# Designing an antibody Fv against TnpB

The target is the bacterial IS66 family insertion sequence element accessory protein TnpB.

Target sequence: MFNFSSSLRIYLCVDPTDMRKAFNGLYAIAKHQLDLNPMDGSLFLFANRRRDRVKLLYWDGTGFWVLAMRLEKGTFWWPGRTEANHTKWS

Starting Fv, numbered sequentially along each chain: VH: EVQLQQSGTVLARPGASVKMSCEASGYTSILAYAHWVKQRPGQGLEWIGAIFVVYGTTSYIQKFKGKAKLTAVTSTTSVYMELSSLTNEDSAVYYCTLGGLTGTIDYWGQGTLVTVSA VL: EIVLTQSPVTLSVTPGDSVSLSCRASRDISDRLHWFQQTSHESPRLLIKYVDTLESGIPSRFSGSGSGTDFTLSINSVETEDFGMYFCQQNYDMTATFGGGTKLEIK

Predicted starting complex, target first:
Amino acid sequence: MFNFSSSLRIYLCVDPTDMRKAFNGLYAIAKHQLDLNPMDGSLFLFANRRRDRVKLLYWDGTGFWVLAMRLEKGTFWWPGRTEANHTKWS
Amino acid sequence: EVQLQQSGTVLARPGASVKMSCEASGYTSILAYAHWVKQRPGQGLEWIGAIFVVYGTTSYIQKFKGKAKLTAVTSTTSVYMELSSLTNEDSAVYYCTLGGLTGTIDYWGQGTLVTVSA
Amino acid sequence: EIVLTQSPVTLSVTPGDSVSLSCRASRDISDRLHWFQQTSHESPRLLIKYVDTLESGIPSRFSGSGSGTDFTLSINSVETEDFGMYFCQQNYDMTATFGGGTKLEIK
């Protein structure tokens, strides 16, 4: 399990993400939809519409990691557009 | 071992504000919600709201919108709650709690007693 | 907002008795129902997540059941350390409200 430092910046994509997307697809969302730098060491979080699946995109200085998780119970608490102070979604 | 250390007892006057703190140690995930819970003497638990610690987004129950303000400092794994316009109804123990991204409440602090008196 | 109604308000029993505590939600909350124990003046602790999943270190005499709107916490053969307050709590729609609690006391 990766342990990320408390200084890590984290960005959530508020809009639902197709969980078939992987490295290039998630990169494109972070770069072009969120207008952020996918290679600055930030962690990017993406969830499906039902919020029972999440993917994380992370650049470690050498390569990208895509971490995928499926919840067996419950759903993720995911902020809406009106609740996010620092979330970029477009 | 996860520990949540809360700031000490507060004695305040009506109309004042109080800001209390909560510092987490031993928690290995940075992806957490911190929840705050009110308990008046001899009464039950009342959820105030939660903050996604590293991102700063908040959710409040309607009763506490405008009354409570949650903030967080990611570098020290610290969360804060400010209560404004204090009245006798705000006299209670306030618990800081922590849980994962599903919004569960997994760990509890020792509580901060707030007493509001003239 | 989701309201959780716990019954009974107080339950007086003798150690060794088996008991059931009820929690009813004002709407269908699926399996997003959790149980907490608070003994004396200590902070609450989590007993059960998601209706029926016991937390690590919780004795097997505790169990949970239910779905949708009606949920039950059961204690098989109550022990002296079990007396105190029990709260149900939901986390269905980005809120984490609690029921009013049931006091389990010695008869």

All structures and binding effects here are computed predictions, not experimental measurements.

## Around target W77

Does combining heavy-chain T28→S, H35→F, Y55→I and G103→I give better affinity than the starting sequence has?

Prediction: No, far poorer affinity. In the parent sequence, heavy-chain H35 packs against target W77, G103 grazes that tryptophan, Y55 lies against target I10 and L12, and T28 has no steady contact. The mutant cannot be placed reliably on the target. Larger side chains at 35 and 103 might crowd the tryptophan, but no single replacement can be blamed.

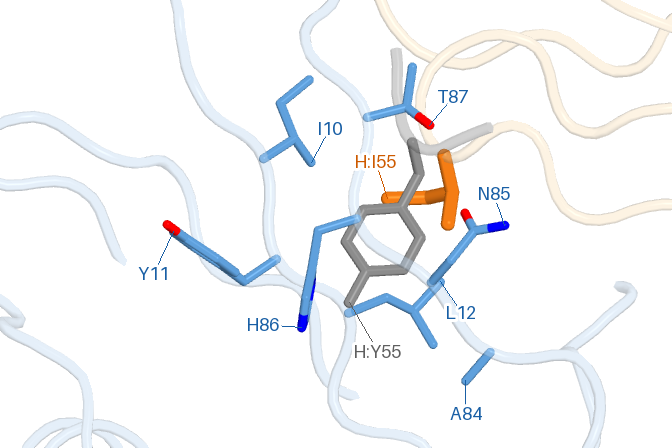
Heavy-chain Y55→I near target I10, L12 and T87, with the old side chain gray, the new one orange and target residues blue. Each close-up shows one of several predicted models, with close polar atoms joined by dashes; some don't hold up in repeat predictions, and the text doesn't count them.

How would binding shift if the binder took on heavy-chain L31→M, A50→M and T102→I with light-chain M94→L?

Prediction: It would likely weaken sharply. Heavy-chain T102 originally rests on target L71 and makes a backbone hydrogen bond with W77, while light-chain M94 lies against target W77 and W78. Heavy-chain A50 only brushes target W77, as L31 does target I10 and L45. No dependable binding arrangement emerges for the mutant. All the new residues are hydrophobic, which suggests that oily character alone is not enough here.

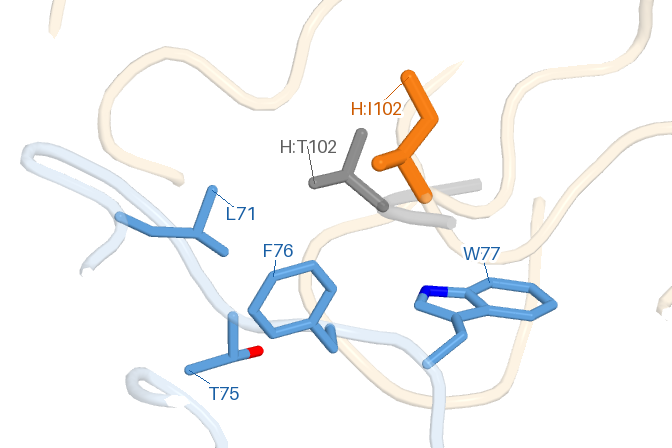
Heavy-chain T102→I beside target L71, T75, F76 and W77.

Is the heavy-chain Y33→R mutant predicted to be the better binder?

Prediction: No, much worse. This CDR-H1 tyrosine both packs against target W77 and hydrogen-bonds to its backbone. With arginine, the model finds no convincing complex. Arginine can donate hydrogen bonds, but a flexible, charged side chain is probably a poor substitute for a ring that holds a hydroxyl in place.

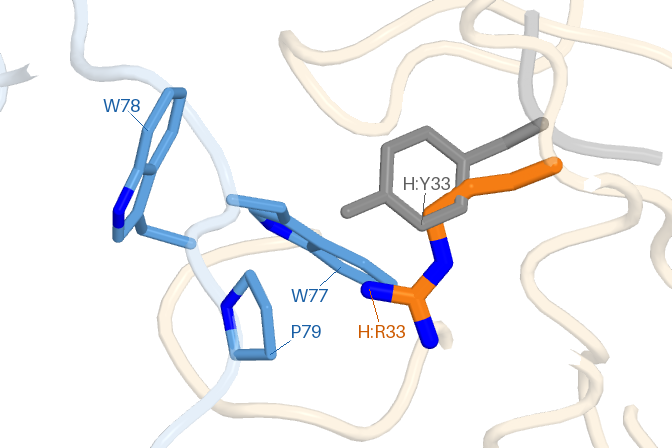
Heavy-chain Y33→R with target W77, W78 and P79.

In which direction does light-chain A96→Y shift affinity?

Prediction: Downward; affinity likely drops steeply. The CDR-L3 alanine makes only glancing contact with target W77, and the tyrosine mutant has no trustworthy position on the target. The alanine's small size may be what leaves room for the tryptophan, so light contact need not mean spare space. The starting sequence remains the parent.

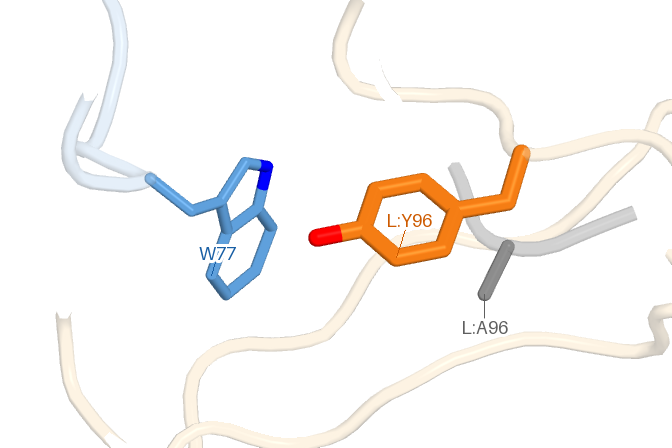
Light-chain A96→Y next to target W77.

## CDR-H2 and its neighbors

What happens to affinity when heavy-chain T57→W is introduced?

Prediction: Affinity rises. The threonine touches target P79, E83 and A84, whereas the tryptophan concentrates on P79. Aromatic faces pack well against proline rings, and a better fit there plausibly outweighs the lost contacts. This mutant becomes the parent sequence.

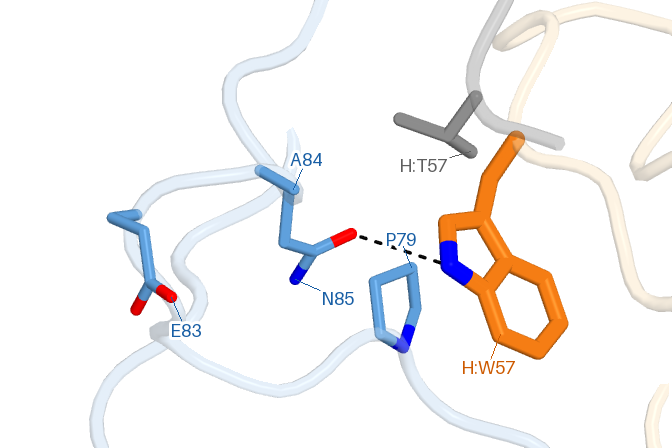
Heavy-chain T57→W near target P79, E83 and A84.

Does heavy-chain V54→A give better affinity than the parent sequence has?

Prediction: No, about equal affinity. Valine and alanine both pack against target I10. Elsewhere, heavy-chain I30 gains contact with target I10, Y55 reaches target K88, and S75 makes a backbone hydrogen bond with target S6. The valine's extra methyl groups seem dispensable in this setting, but the replacement is not kept.

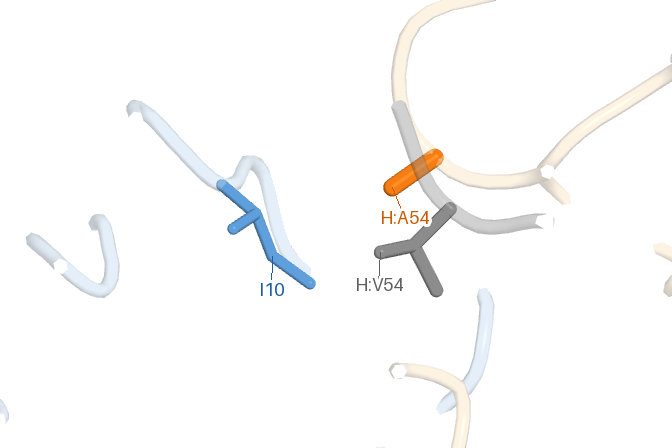
Heavy-chain V54→A beside target I10.

How would binding shift with heavy-chain Y55→N?

Prediction: It would likely weaken. In the current parent, the tyrosine covers target L12, P79 and T87 and hydrogen-bonds to T87. Asparagine merely skims target I10, K88 and S90. Although light-chain R32 gains packing on target T75, target W77 loses its contact with heavy-chain W47 and its hydrogen bond with T102. A short, polar side chain appears unable to cover this largely hydrophobic patch.

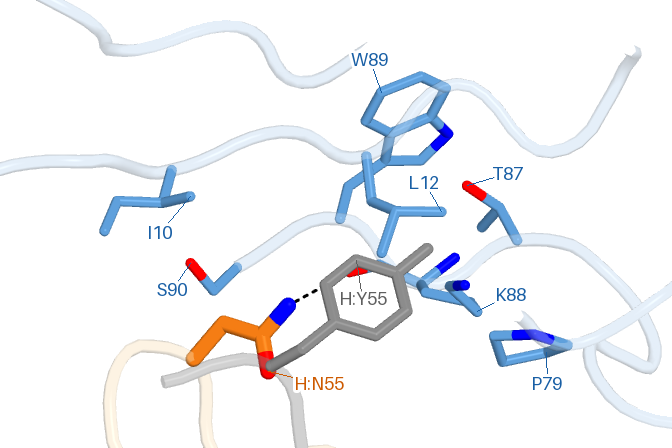
Heavy-chain Y55→N among target I10, L12, P79, T87, K88 and S90.

Is the heavy-chain L31→S mutant predicted to bind better?

Prediction: No, worse. The CDR-H1 leucine sits against target L56, and serine keeps no steady contact. The likely cost is the loss of nonpolar packing, which a small hydroxyl-bearing side chain cannot supply.

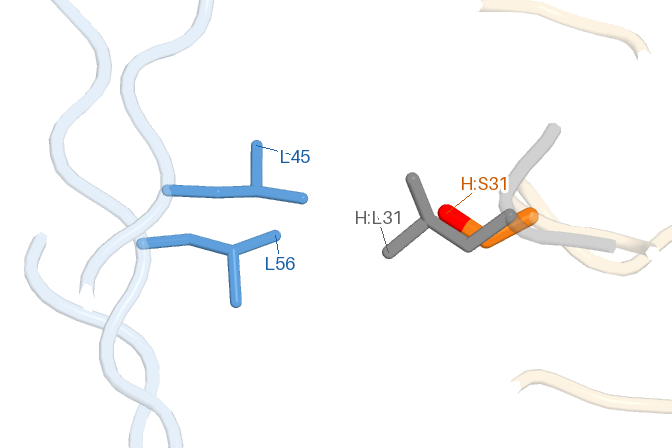
Heavy-chain L31→S with target L45 and L56.

## Across the heavy-chain and light-chain loops

Which way does affinity move with heavy-chain Y55→F plus light-chain R32→F, N91→S and M94→P?

Prediction: Downward; affinity likely drops a long way. The replacements remove the groups with which heavy-chain Y55 hydrogen-bonds to target T87 and light-chain R32 to target T75. They also alter light-chain N91, which packs and hydrogen-bonds with target W77, and M94, which touches target W77 and W78. The mutant's placement is too uncertain to reveal new contacts. Proline could also distort CDR-L3, but these effects cannot be separated.

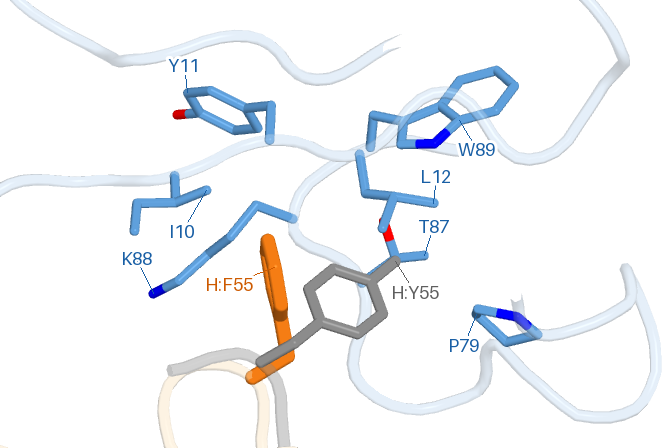
Heavy-chain Y55→F near target L12, P79 and T87.

What happens to affinity when heavy-chain I30→R and Y55→L are introduced with light-chain R32→K and Y92→D?

Prediction: Affinity rises. Heavy-chain I30 packs on target F4, whereas arginine lies against target S6 and hydrogen-bonds to the backbone of S5, S6 and L8. Its long reach and hydrogen-bond donors suit an exposed loop backbone. Heavy-chain L55 gives up the tyrosine's hydrogen bond and its contact with target P79, but keeps target L12 and T87 and adds W89. Heavy-chain F52 now reaches target P79.

Light-chain K32 preserves the contact with target G74 and the hydrogen bond to T75, and adds packing on T75. Neither residue at light-chain 92 steadily touches the target. The gain belongs to the set as a whole, and all four replacements enter the parent sequence.

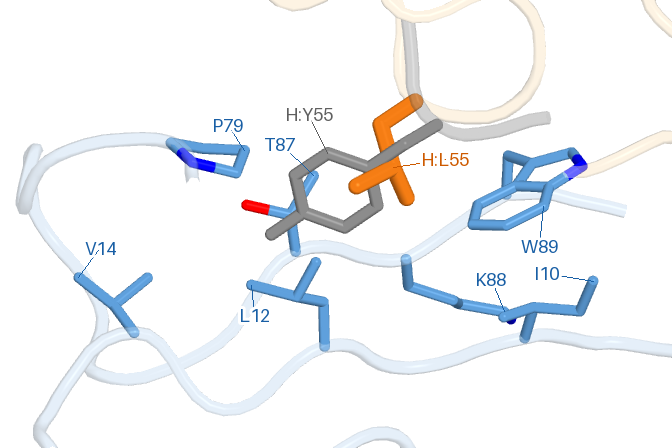
Heavy-chain Y55→L near target L12, P79, T87 and W89.

Does combining heavy-chain L31→Y, V54→I, L55→F and L101→S improve on the parent's affinity?

Prediction: No, far poorer affinity. Heavy-chain L31 now packs on target L45, while tyrosine only grazes target L43 and L45. Heavy-chain V54 has packing and a backbone hydrogen bond with target W89, but isoleucine just brushes target I10. Heavy-chain F55 retains target T87 and trades L12 and W89 for I10. Heavy-chain W57 picks up target L12, and F52 loses target P79.

In CDR-H3, S101 keeps the leucine's contact with target F76 and its backbone-to-backbone bond with W77. The visible losses thus cluster where side chains grow, hinting at poor fit without identifying a culprit.

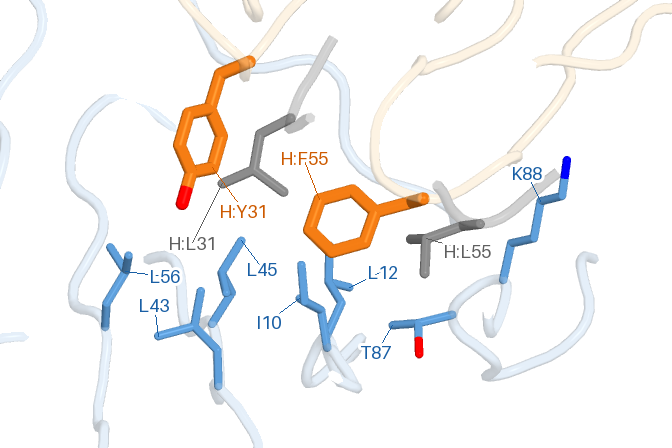
Heavy-chain L55→F and L31→Y with target I10, L12, L43, L45 and T87.

How would binding shift if the binder took on light-chain Y50→H?

Prediction: It would probably not shift. Both rings lie against target K73 and G74, and in the mutant light-chain D31 adds a hydrogen bond to the backbone of target G74. Either flat side chain seems adequate at this CDR-L2 position. The parent keeps its tyrosine.

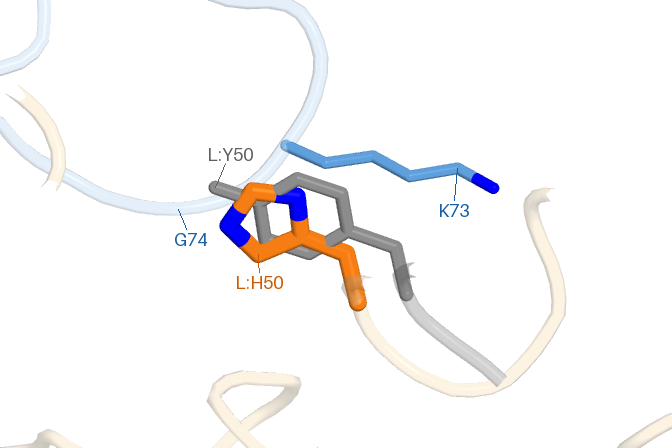
Light-chain Y50→H beside target K73 and G74.

## The heavy-chain face

Is the heavy-chain F52→I mutant predicted to be the better binder?

Prediction: No, worse. Phenylalanine spans target L12 and P79, while isoleucine holds neither steadily. Heavy-chain R30 also loses its bond to the backbone of target S5, and L55 its contact with target W89. Both side chains are hydrophobic, so the ring's reach and shape probably make the difference.

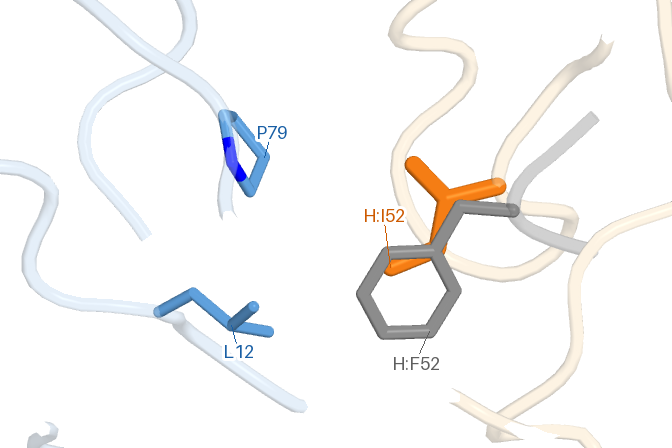
Heavy-chain F52→I with target L12 and P79.

In which direction does heavy-chain G103→W shift affinity?

Prediction: Downward; affinity likely falls greatly. This CDR-H3 glycine lies at the edge of contact with target W77, and the mutant yields no credible complex. Tryptophan may crowd the site or disturb a loop shape that depends on glycine. Either reading also fits the earlier mutant containing isoleucine here.

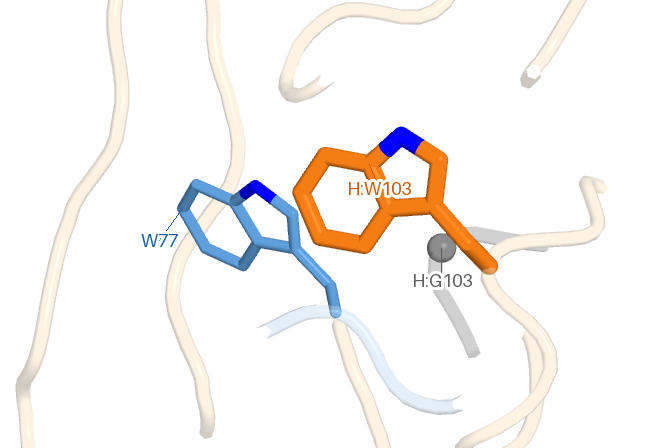
Heavy-chain G103→W next to target W77.

What happens to affinity when heavy-chain V54→A is introduced into the current parent sequence?

Prediction: Affinity rises. The valine's packing and backbone hydrogen bond with target W89 give way to a faint contact with target I10, and heavy-chain R30 loses its bond to target S5. However, heavy-chain L55 gains contact with target I10 and S90. The smaller side chain may let the neighboring leucine settle more closely. That would fit the neutral result when position 55 was tyrosine, though other residues have changed since. The replacement is kept.

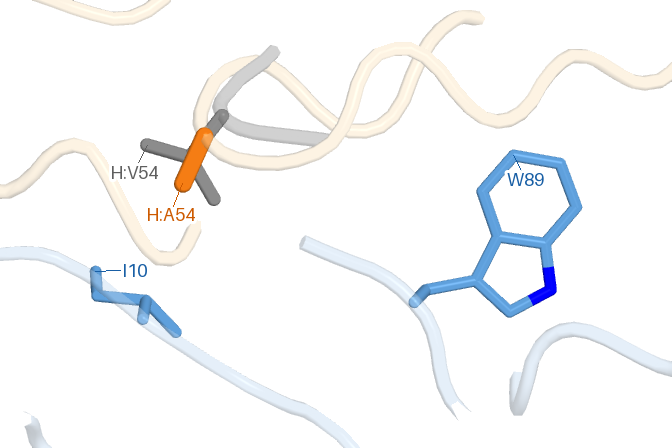
Heavy-chain V54→A near target I10 and W89.

## What the target wants from a binder

The best design carries heavy-chain I30→R, V54→A, Y55→L and T57→W with light-chain R32→K and Y92→D. It is predicted to bind far better than the starting Fv, and its interface is modelled with confidence.

Final sequence: VH: EVQLQQSGTVLARPGASVKMSCEASGYTSRLAYAHWVKQRPGQGLEWIGAIFVALGWTSYIQKFKGKAKLTAVTSTTSVYMELSSLTNEDSAVYYCTLGGLTGTIDYWGQGTLVTVSA VL: EIVLTQSPVTLSVTPGDSVSLSCRASRDISDKLHWFQQTSHESPRLLIKYVDTLESGIPSRFSGSGSGTDFTLSINSVETEDFGMYFCQQNDDMTATFGGGTKLEIK

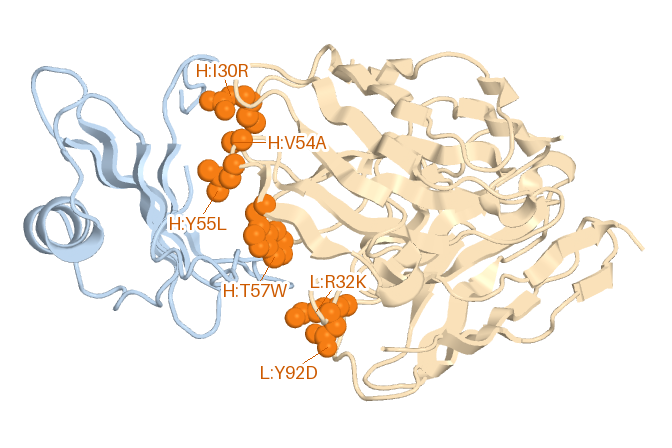
The final complex, with the target pale blue, the binder pale orange and side chains that differ from the start as orange spheres.

The predictions favor preserving the pocket around target W77, formed by heavy-chain Y33, H35 and W47 and light-chain N91, M94 and A96, with backbone hydrogen bonds from heavy-chain L101 and T102. They argue against arginine at heavy-chain 33 and bulky residues at heavy-chain 103 or light-chain 96.

Over target I10, L12, P79 and W89, they favor shaped hydrophobic packing from the heavy chain: aromatic rings at 52 and 57, leucine at 31, and leucine at 55 beside a small alanine at 54. Short polar residues at 31 or 55 and isoleucine at 52 are predicted to weaken binding.

At the edges, the favored design is polar. Heavy-chain R30 bonds to the backbone of target S6 and L8, and light-chain K32 to target T75, although neither replacement is tested alone. Light-chain D52 and T53 meet target K73 with a salt bridge and a hydrogen bond, while tyrosine and histidine at light-chain 50 are predicted to serve about equally well.